# Side-chain swaps in a minibinder against a DUF3791 protein

The target was a bacterial DUF3791 domain-containing protein.

Target sequence: MLDVLIWNKYARVVTKLSKRLGVSQLEALGLFYNSRLFPLLTDESYPLITMGDTYIVNELVNEIMDNKKKPIKH

Starting minibinder sequence: SNYMFLFFPDGIPFAVDLEAGVIYEIKDGEINQYKKDGSNELEILPKDSEEYRRILELAEEFYEENREEIEEALKQ

Structure prediction before any mutation:
């Protein structure tokens, strides 16, 4: 897949994430780029990049919400 | 360094240095740096720096090489 197509998809994902969370594009880009999901998008074994934009955004939201619900231990 | 360029329809162009883990926000003739390592310090890249010139040149080259795809994406 051409880099421009991949990066345009990332821009769509970040834009949707920004709208879903009510945050700036910069904040959404940071959340996306630092996510555990980001390195998996181009994983040769099972590239999640082939999934639809909304699917990827839903997974990012799930990860972000799980991070806010850190387990209380001790 | 290997840059990823994101062009948003109603937003500001961004460049991401994947190797260094730096996000560059290209806004109003300035480049603001944000680091991935959790130090979310805003640093303005000096306009007389080699990095400033290189990022703008590479961003312009990428835009020109991919104009049709980027402009079509911006319409959506």
């Amino acid at each position: 897949m051409l880099d421009v197509l991949i990066w345009n998809k990332y821009a769509r994902v970040v834009t949707k994430l920004s709208k879903r969370l009510g945050v700036s594009q910069l904040e959404a880009l940071g959340l996306f780029y630092n996510s555990r999901l980001f390195p998996l998008l181009t994983d040769e074994s099972y590239p999640l990049i082939t999934m639809g934009d909304t699917y990827i955004v839903n997974e990012l939201v799930n990860e972000i919400m799980d991070n806010k619900k850190k387990p209380i231990k001790h | 360094s290997n840059y990823m360029f994101l062009f948003f329809p109603d937003g500001i162009p961004f460049a991401v240095d994947l190797e260094a883990g730096v996000i560059y926000e290209i806004k109003d003739g300035e480049i603001n740096q944000y680091k991935k390592d959790g130090s979310n310090e805003l640093e303005i890249l000096p306009k007389d720096s080699e990095e400033y010139r290189r990022i703008l040149e590479l961003a312009e080259e990428f835009y020109e090489e991919n104009r049709e795809e980027i402009e079509e994406a911006l319409k959506q």

Every structure and binding outcome described here came from a prediction model, and none was measured.

## F5W+I23S

The first variant changed two binder strand residues: Phe5, which rested on the target's Trp7, and Ile23, which lay against its Leu29 and Tyr33. The pair was predicted to impair binding, so the starting design remained the baseline. The binder docked differently, with Trp5 grazing target Leu29 and Ser23 hydrogen-bonding to target Asn8. Neither swap could be blamed alone.

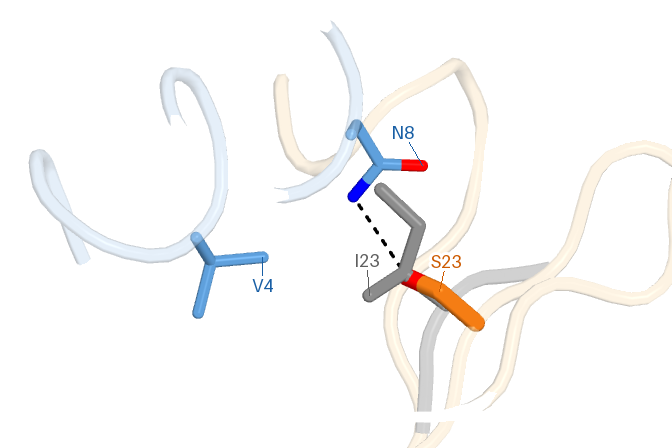
I23S near target Val4 and Asn8, with the old binder laid onto the new pose (old side chain gray, new one orange, target residues blue). Only one of the repeated predictions is pictured each time, with dashes for its possible hydrogen bonds; some don't hold up in repeat predictions, and the text doesn't count them.

## I70Y

On the binder's helix, Ile70 sat against target Val4. A tyrosine there was expected to reduce affinity and was dropped. It only brushed target Asn8, and binder Ala73 lost its packing on that residue. The ring was probably too bulky to let the helix lie close.

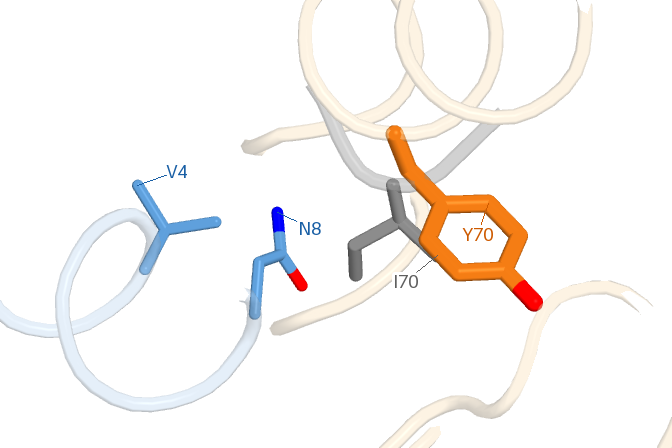
I70Y with target Val4 and Asn8.

## F8L

Phe8, on the binder's first strand, covered target Ala11, Val14 and Gln25. With leucine, the variant was predicted to bind far more weakly and was discarded. The model could not place it reliably, so lost reach from the shorter side chain was only a guess.

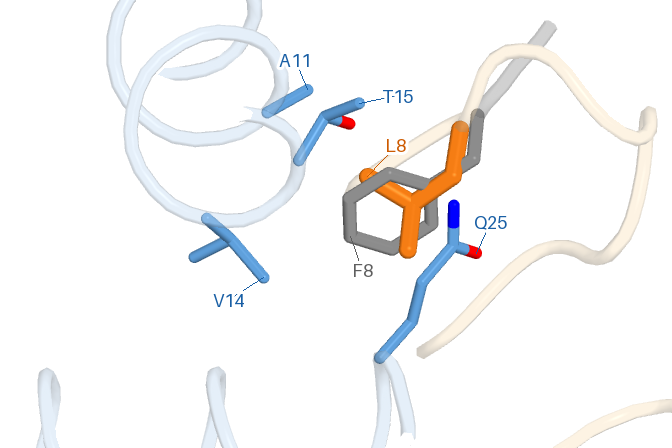
F8L with target Ala11, Val14, Thr15 and Gln25.

## E25Q

This swap removed the charge from Glu25, a third-strand binder residue that skimmed target Leu26. Expected affinity fell sharply, and glutamate stayed. No trustworthy complex emerged, and the faint original contact did not explain the loss.

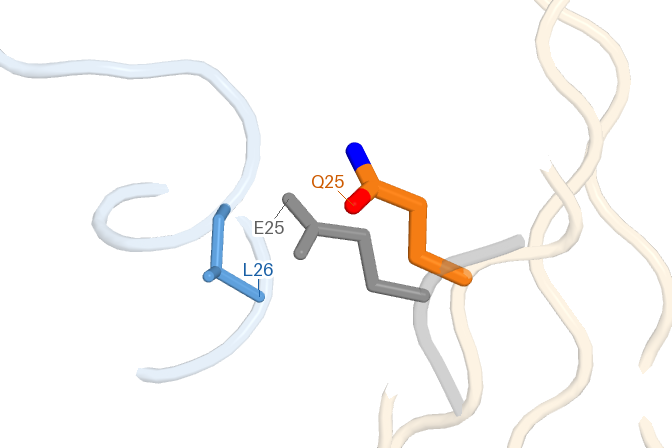
E25Q beside target Leu26.

## L6F

Back on the first strand, binder Leu6 nestled against target Tyr10 and Ala11. Phenylalanine was predicted to impair binding severely and was rejected. The docking became uncertain, perhaps because a rigid ring could not fit so near the target helix.

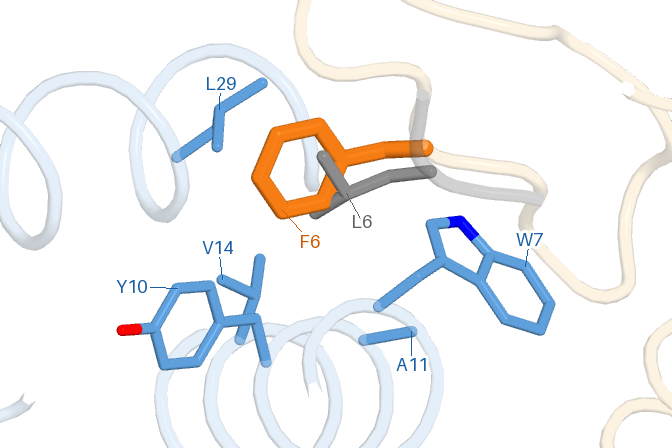
L6F with target Trp7, Tyr10, Ala11, Val14 and Leu29.

## F8S+I23M

Here serine replaced binder Phe8, over target Ala11, Val14 and Gln25, while methionine replaced binder Ile23, over target Leu29 and Tyr33. The variant was predicted to bind much more weakly, and the baseline held. It had no dependable bound arrangement. Losing the ring's nonpolar surface was a plausible cause, though the two effects could not be separated.

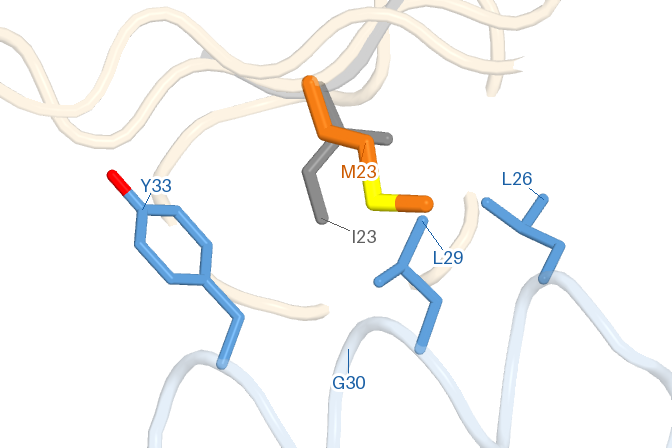
I23M, with the variant laid onto the earlier pose, near target Leu26, Leu29, Gly30 and Tyr33.

## A73G

Glycine took away the methyl group of Ala73, which met target Asn8 from the binder's helix. Predicted binding was essentially unchanged, and alanine stayed. Gly73 hardly reached Asn8, suggesting that this contact contributed little.

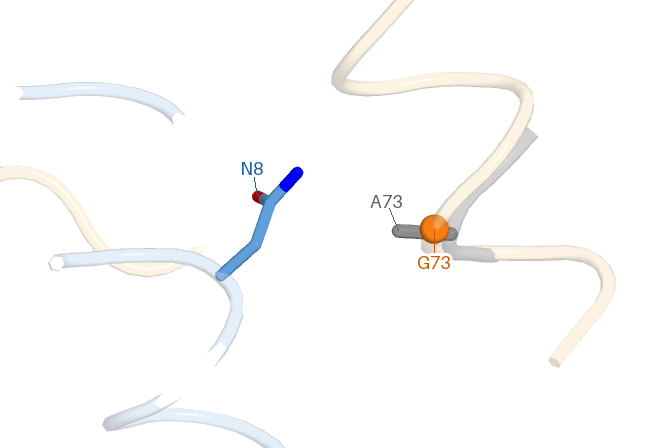
A73G beside target Asn8.

## G21N

Gly21, on the binder's third strand, made only glancing contact with target Tyr33. Asparagine was predicted to improve binding and entered the baseline. It both packed against Tyr33 and hydrogen-bonded to it, a likely source of the gain, since tyrosine offers a flat ring as well as polar atoms. Elsewhere, binder Ile23 picked up target Leu26 and binder Phe62 picked up target Asp3, while binder Lys36 left Tyr33.

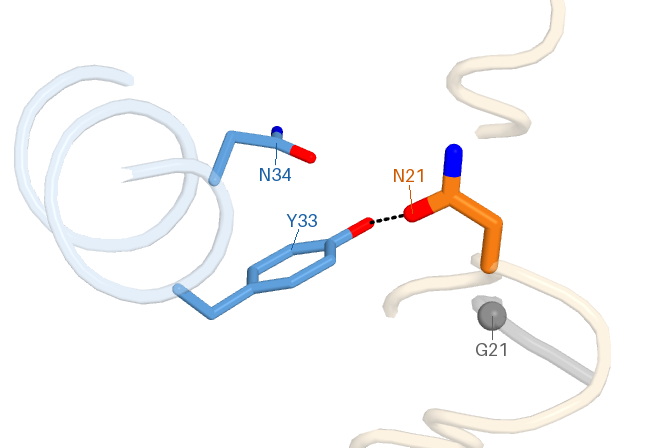
G21N with target Tyr33 and Asn34.

## F8L on the Asn21 baseline

Leucine again replaced binder Phe8, which still spanned target Ala11, Val14 and Gln25. The swap was expected to reduce affinity greatly and was not kept. This time the contacts could be read: Leu8 held Ala11 and Gln25 but missed Val14, supporting the idea that it was too short. Binder Pro9 gained target Thr15, and binder Phe62 lost target Asp3.

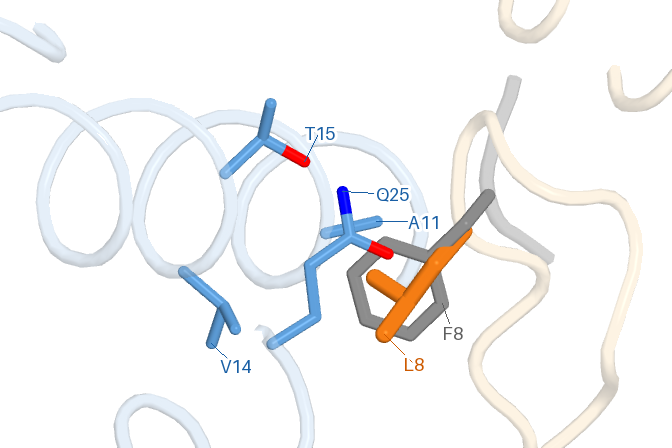
F8L among target Ala11, Val14, Thr15 and Gln25.

## I23L

Binder Ile23, now touching target Leu26, Leu29 and Tyr33, became its isomer leucine. The variant was predicted to bind more weakly, so isoleucine remained. Leu23 lost Leu26, and binder Val16 came away from Leu29. Branching apparently mattered on this nonpolar patch, even at equal size.

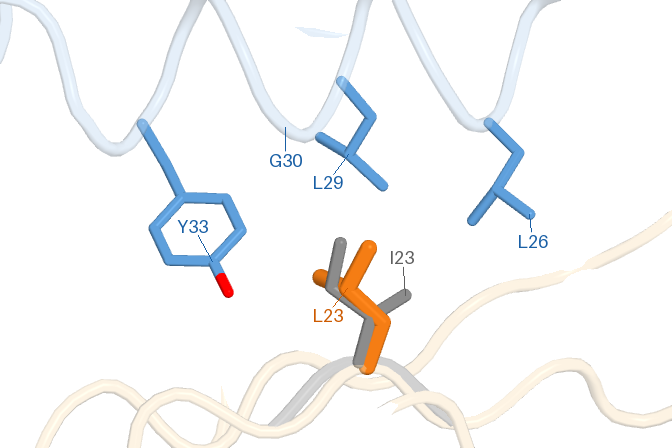
I23L with target Leu26, Leu29, Gly30 and Tyr33.

## L6Y

Tyrosine took the place of binder Leu6 against target Tyr10 and Ala11. A large predicted loss of affinity ruled it out. As with phenylalanine, the model found no convincing placement, consistent with a space too tight for aromatic rings.

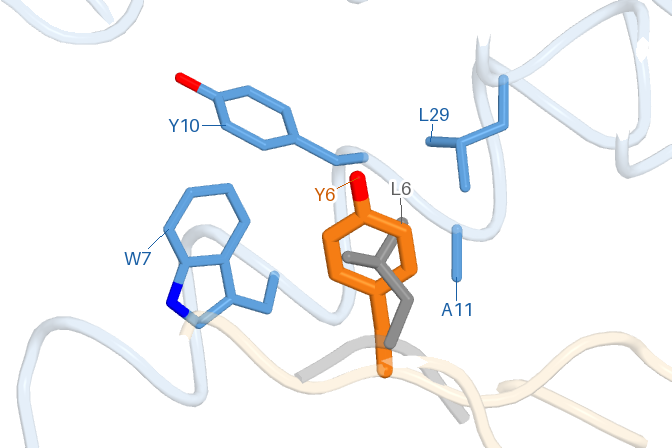
L6Y with target Trp7, Tyr10, Ala11 and Leu29.

## N21L

Binder Asn21, packed and hydrogen-bonded against target Tyr33, was exchanged for the similarly sized leucine. This was predicted to impair binding and was set aside. Leu21 merely grazed Tyr33, and its lack of a hydrogen-bonding group was the likely reason for the decline.

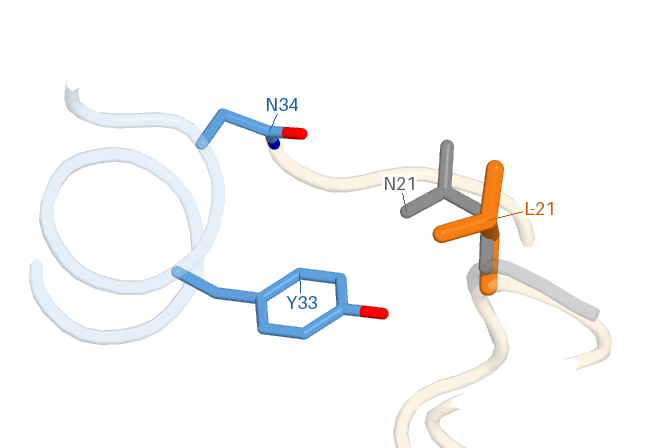
N21L with target Tyr33 and Asn34.

## L18R+L56I

Leu18, in a binder loop, leaned on target Tyr33 and Phe38, whereas Leu56, in the binder's helix, had no lasting contact with the target. Together, the swaps were expected to enhance affinity, and both were carried forward.

Arg18 touched target Trp7 and Tyr33 only lightly, and Ile56 stayed off the interface. Binder Met4 gained Tyr33, while binder Ile23 lost target Leu26. The Met4 contact may have helped, but these shifts did not clearly explain the gain, and neither swap was tested alone.

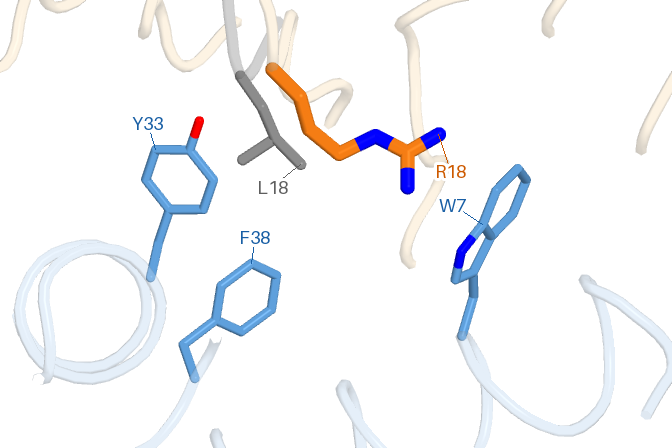
L18R with target Trp7, Tyr33 and Phe38.

## K36R

Lys36, in a binder loop, lay against target Asn34, and arginine preserved its charge. The variant was predicted to bind more weakly, leaving the baseline as it was. Arg36 settled on target Tyr33 instead, and binder Ile23 regained target Leu26. Giving up Asn34 may have cost more than those contacts returned.

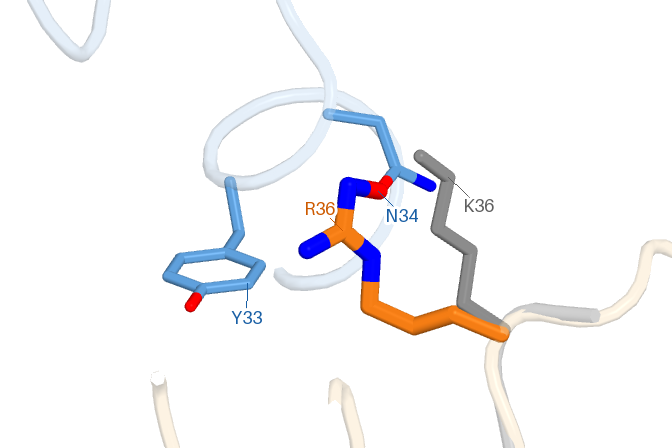
K36R with target Tyr33 and Asn34.

## I23S+Y34I

In this baseline, binder Ile23 rested on target Leu29, and binder Tyr34, on the fourth strand, on target Leu26. Swapping both was predicted to impair binding heavily, and neither change survived. Ile34 kept Leu26, but Ser23 met target Tyr33 in place of Leu29. Binder Met4 also lost Tyr33, and binder Leu6 lost target Ala11. Serine probably covered the nonpolar patch poorly, although it was never tried alone.

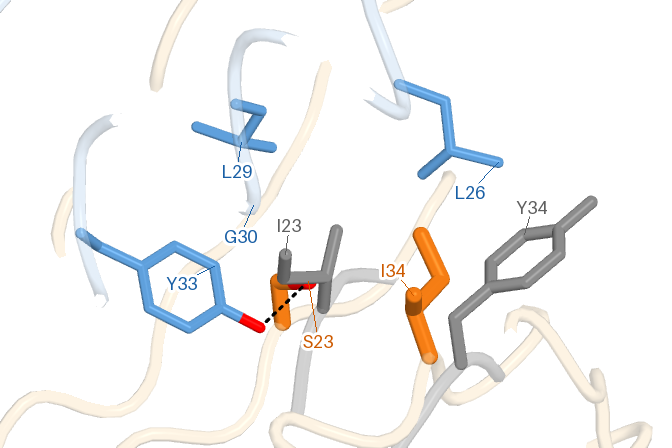
I23S+Y34I with target Leu26, Leu29, Gly30 and Tyr33.

## N21A

Alanine trimmed away the amide of binder Asn21, the hydrogen-bond partner of target Tyr33. Expected affinity dropped, and asparagine was retained. Ala21 still packed against Tyr33, but the bond was gone, as was binder Met4's contact with that residue. Packing alone seemed insufficient.

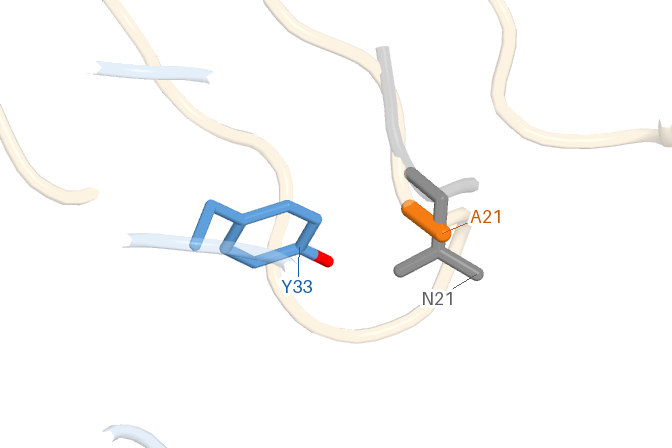
N21A beside target Tyr33.

## N21M

Methionine put a longer, flexible side chain where binder Asn21 engaged target Tyr33. It was expected to reduce affinity and was passed over. Met21 kept the packing without the hydrogen bond, again pointing to that bond as asparagine's advantage.

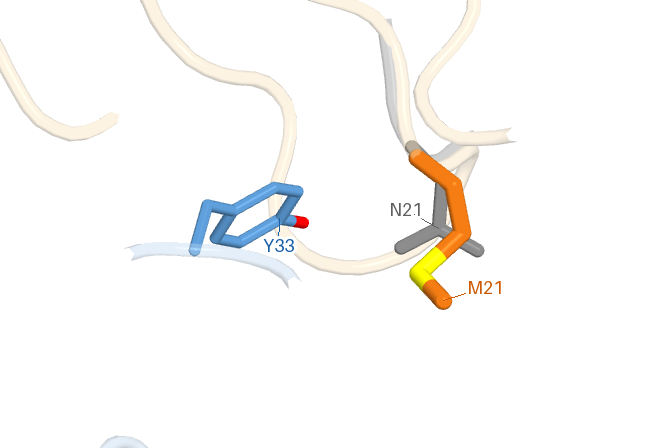
N21M beside target Tyr33.

## F8M

Binder Phe8, over target Ala11, Val14 and Gln25, became methionine. This variant was predicted to bind more tightly and became the baseline. Met8 kept all those partners, including the Val14 that leucine had missed. Its unbranched chain probably matched the ring's reach while adapting better to the surface. Binder Pro9 gained target Thr15, but it had done so with leucine too, so that contact alone could not explain the result.

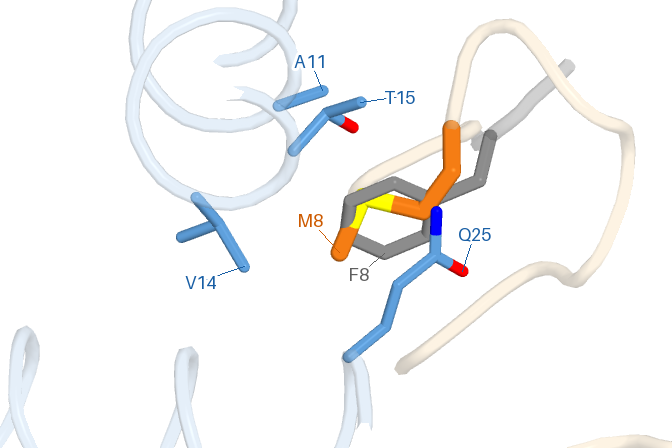
F8M with target Ala11, Val14, Thr15 and Gln25.

## G38V

Gly38, in a binder loop, just brushed target Gly30. Valine left predicted affinity about where it was and was not adopted. Val38 made no persistent target contact, which probably explained its lack of effect.

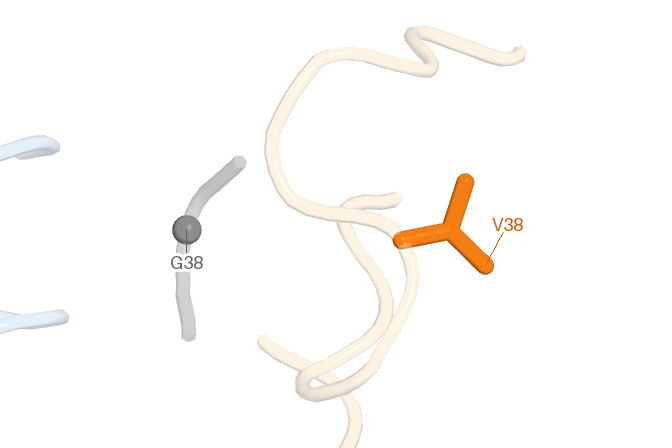
G38V, with the old binder laid onto the new pose and no target residue near enough to draw.

## The design with F8M+L18R+G21N+L56I

The best design overall carried these four swaps. It was predicted to bind far more tightly than the starting minibinder, through a confidently modelled interface.

Final sequence: SNYMFLFMPDGIPFAVDREANVIYEIKDGEINQYKKDGSNELEILPKDSEEYRRIIELAEEFYEENREEIEEALKQ

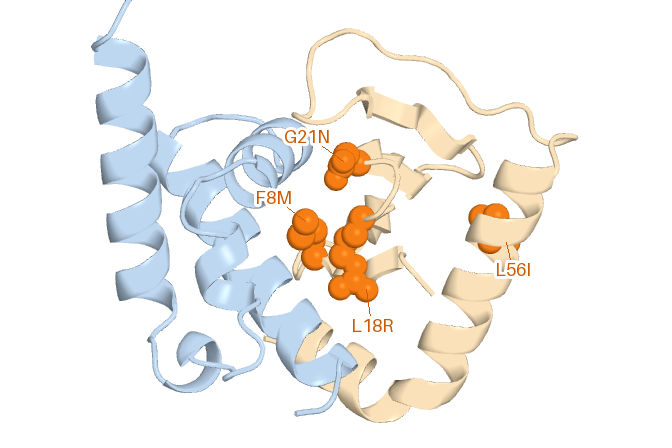
The whole final complex, with the target pale blue, the binder pale orange and the side chains changed from the start as orange spheres.

## What the predictions favored

The predictions favored a largely nonpolar sheet laid across the target's helices. On the first strand, binder Met4 met target Trp7, Tyr10, Tyr33 and Phe38. Position 6 preferred leucine against target Tyr10 and Ala11, and position 8 appeared to need enough length to reach target Val14, with methionine the best tried. Binder Phe14, Val16, Ile23 and Tyr34 covered the patch around target Leu26 and Leu29, while helix residues Phe62, Asn66, Glu69 and Ile70 gathered around target Val4.

Target Tyr33 was best served by a partner that could both pack and hydrogen-bond, as binder Asn21 did. In the final model, binder Arg18 and Lys36 added backbone hydrogen bonds to target Tyr33 and Asn34, respectively.

On the binder, the predictions argued against aromatic rings at 6, tyrosine at 70, leucine at 8 or 23, nonpolar replacements for Asn21, glutamine at 25 and arginine at 36. Serine at 8 or 23 also looked unfavorable, though it appeared only in paired swaps.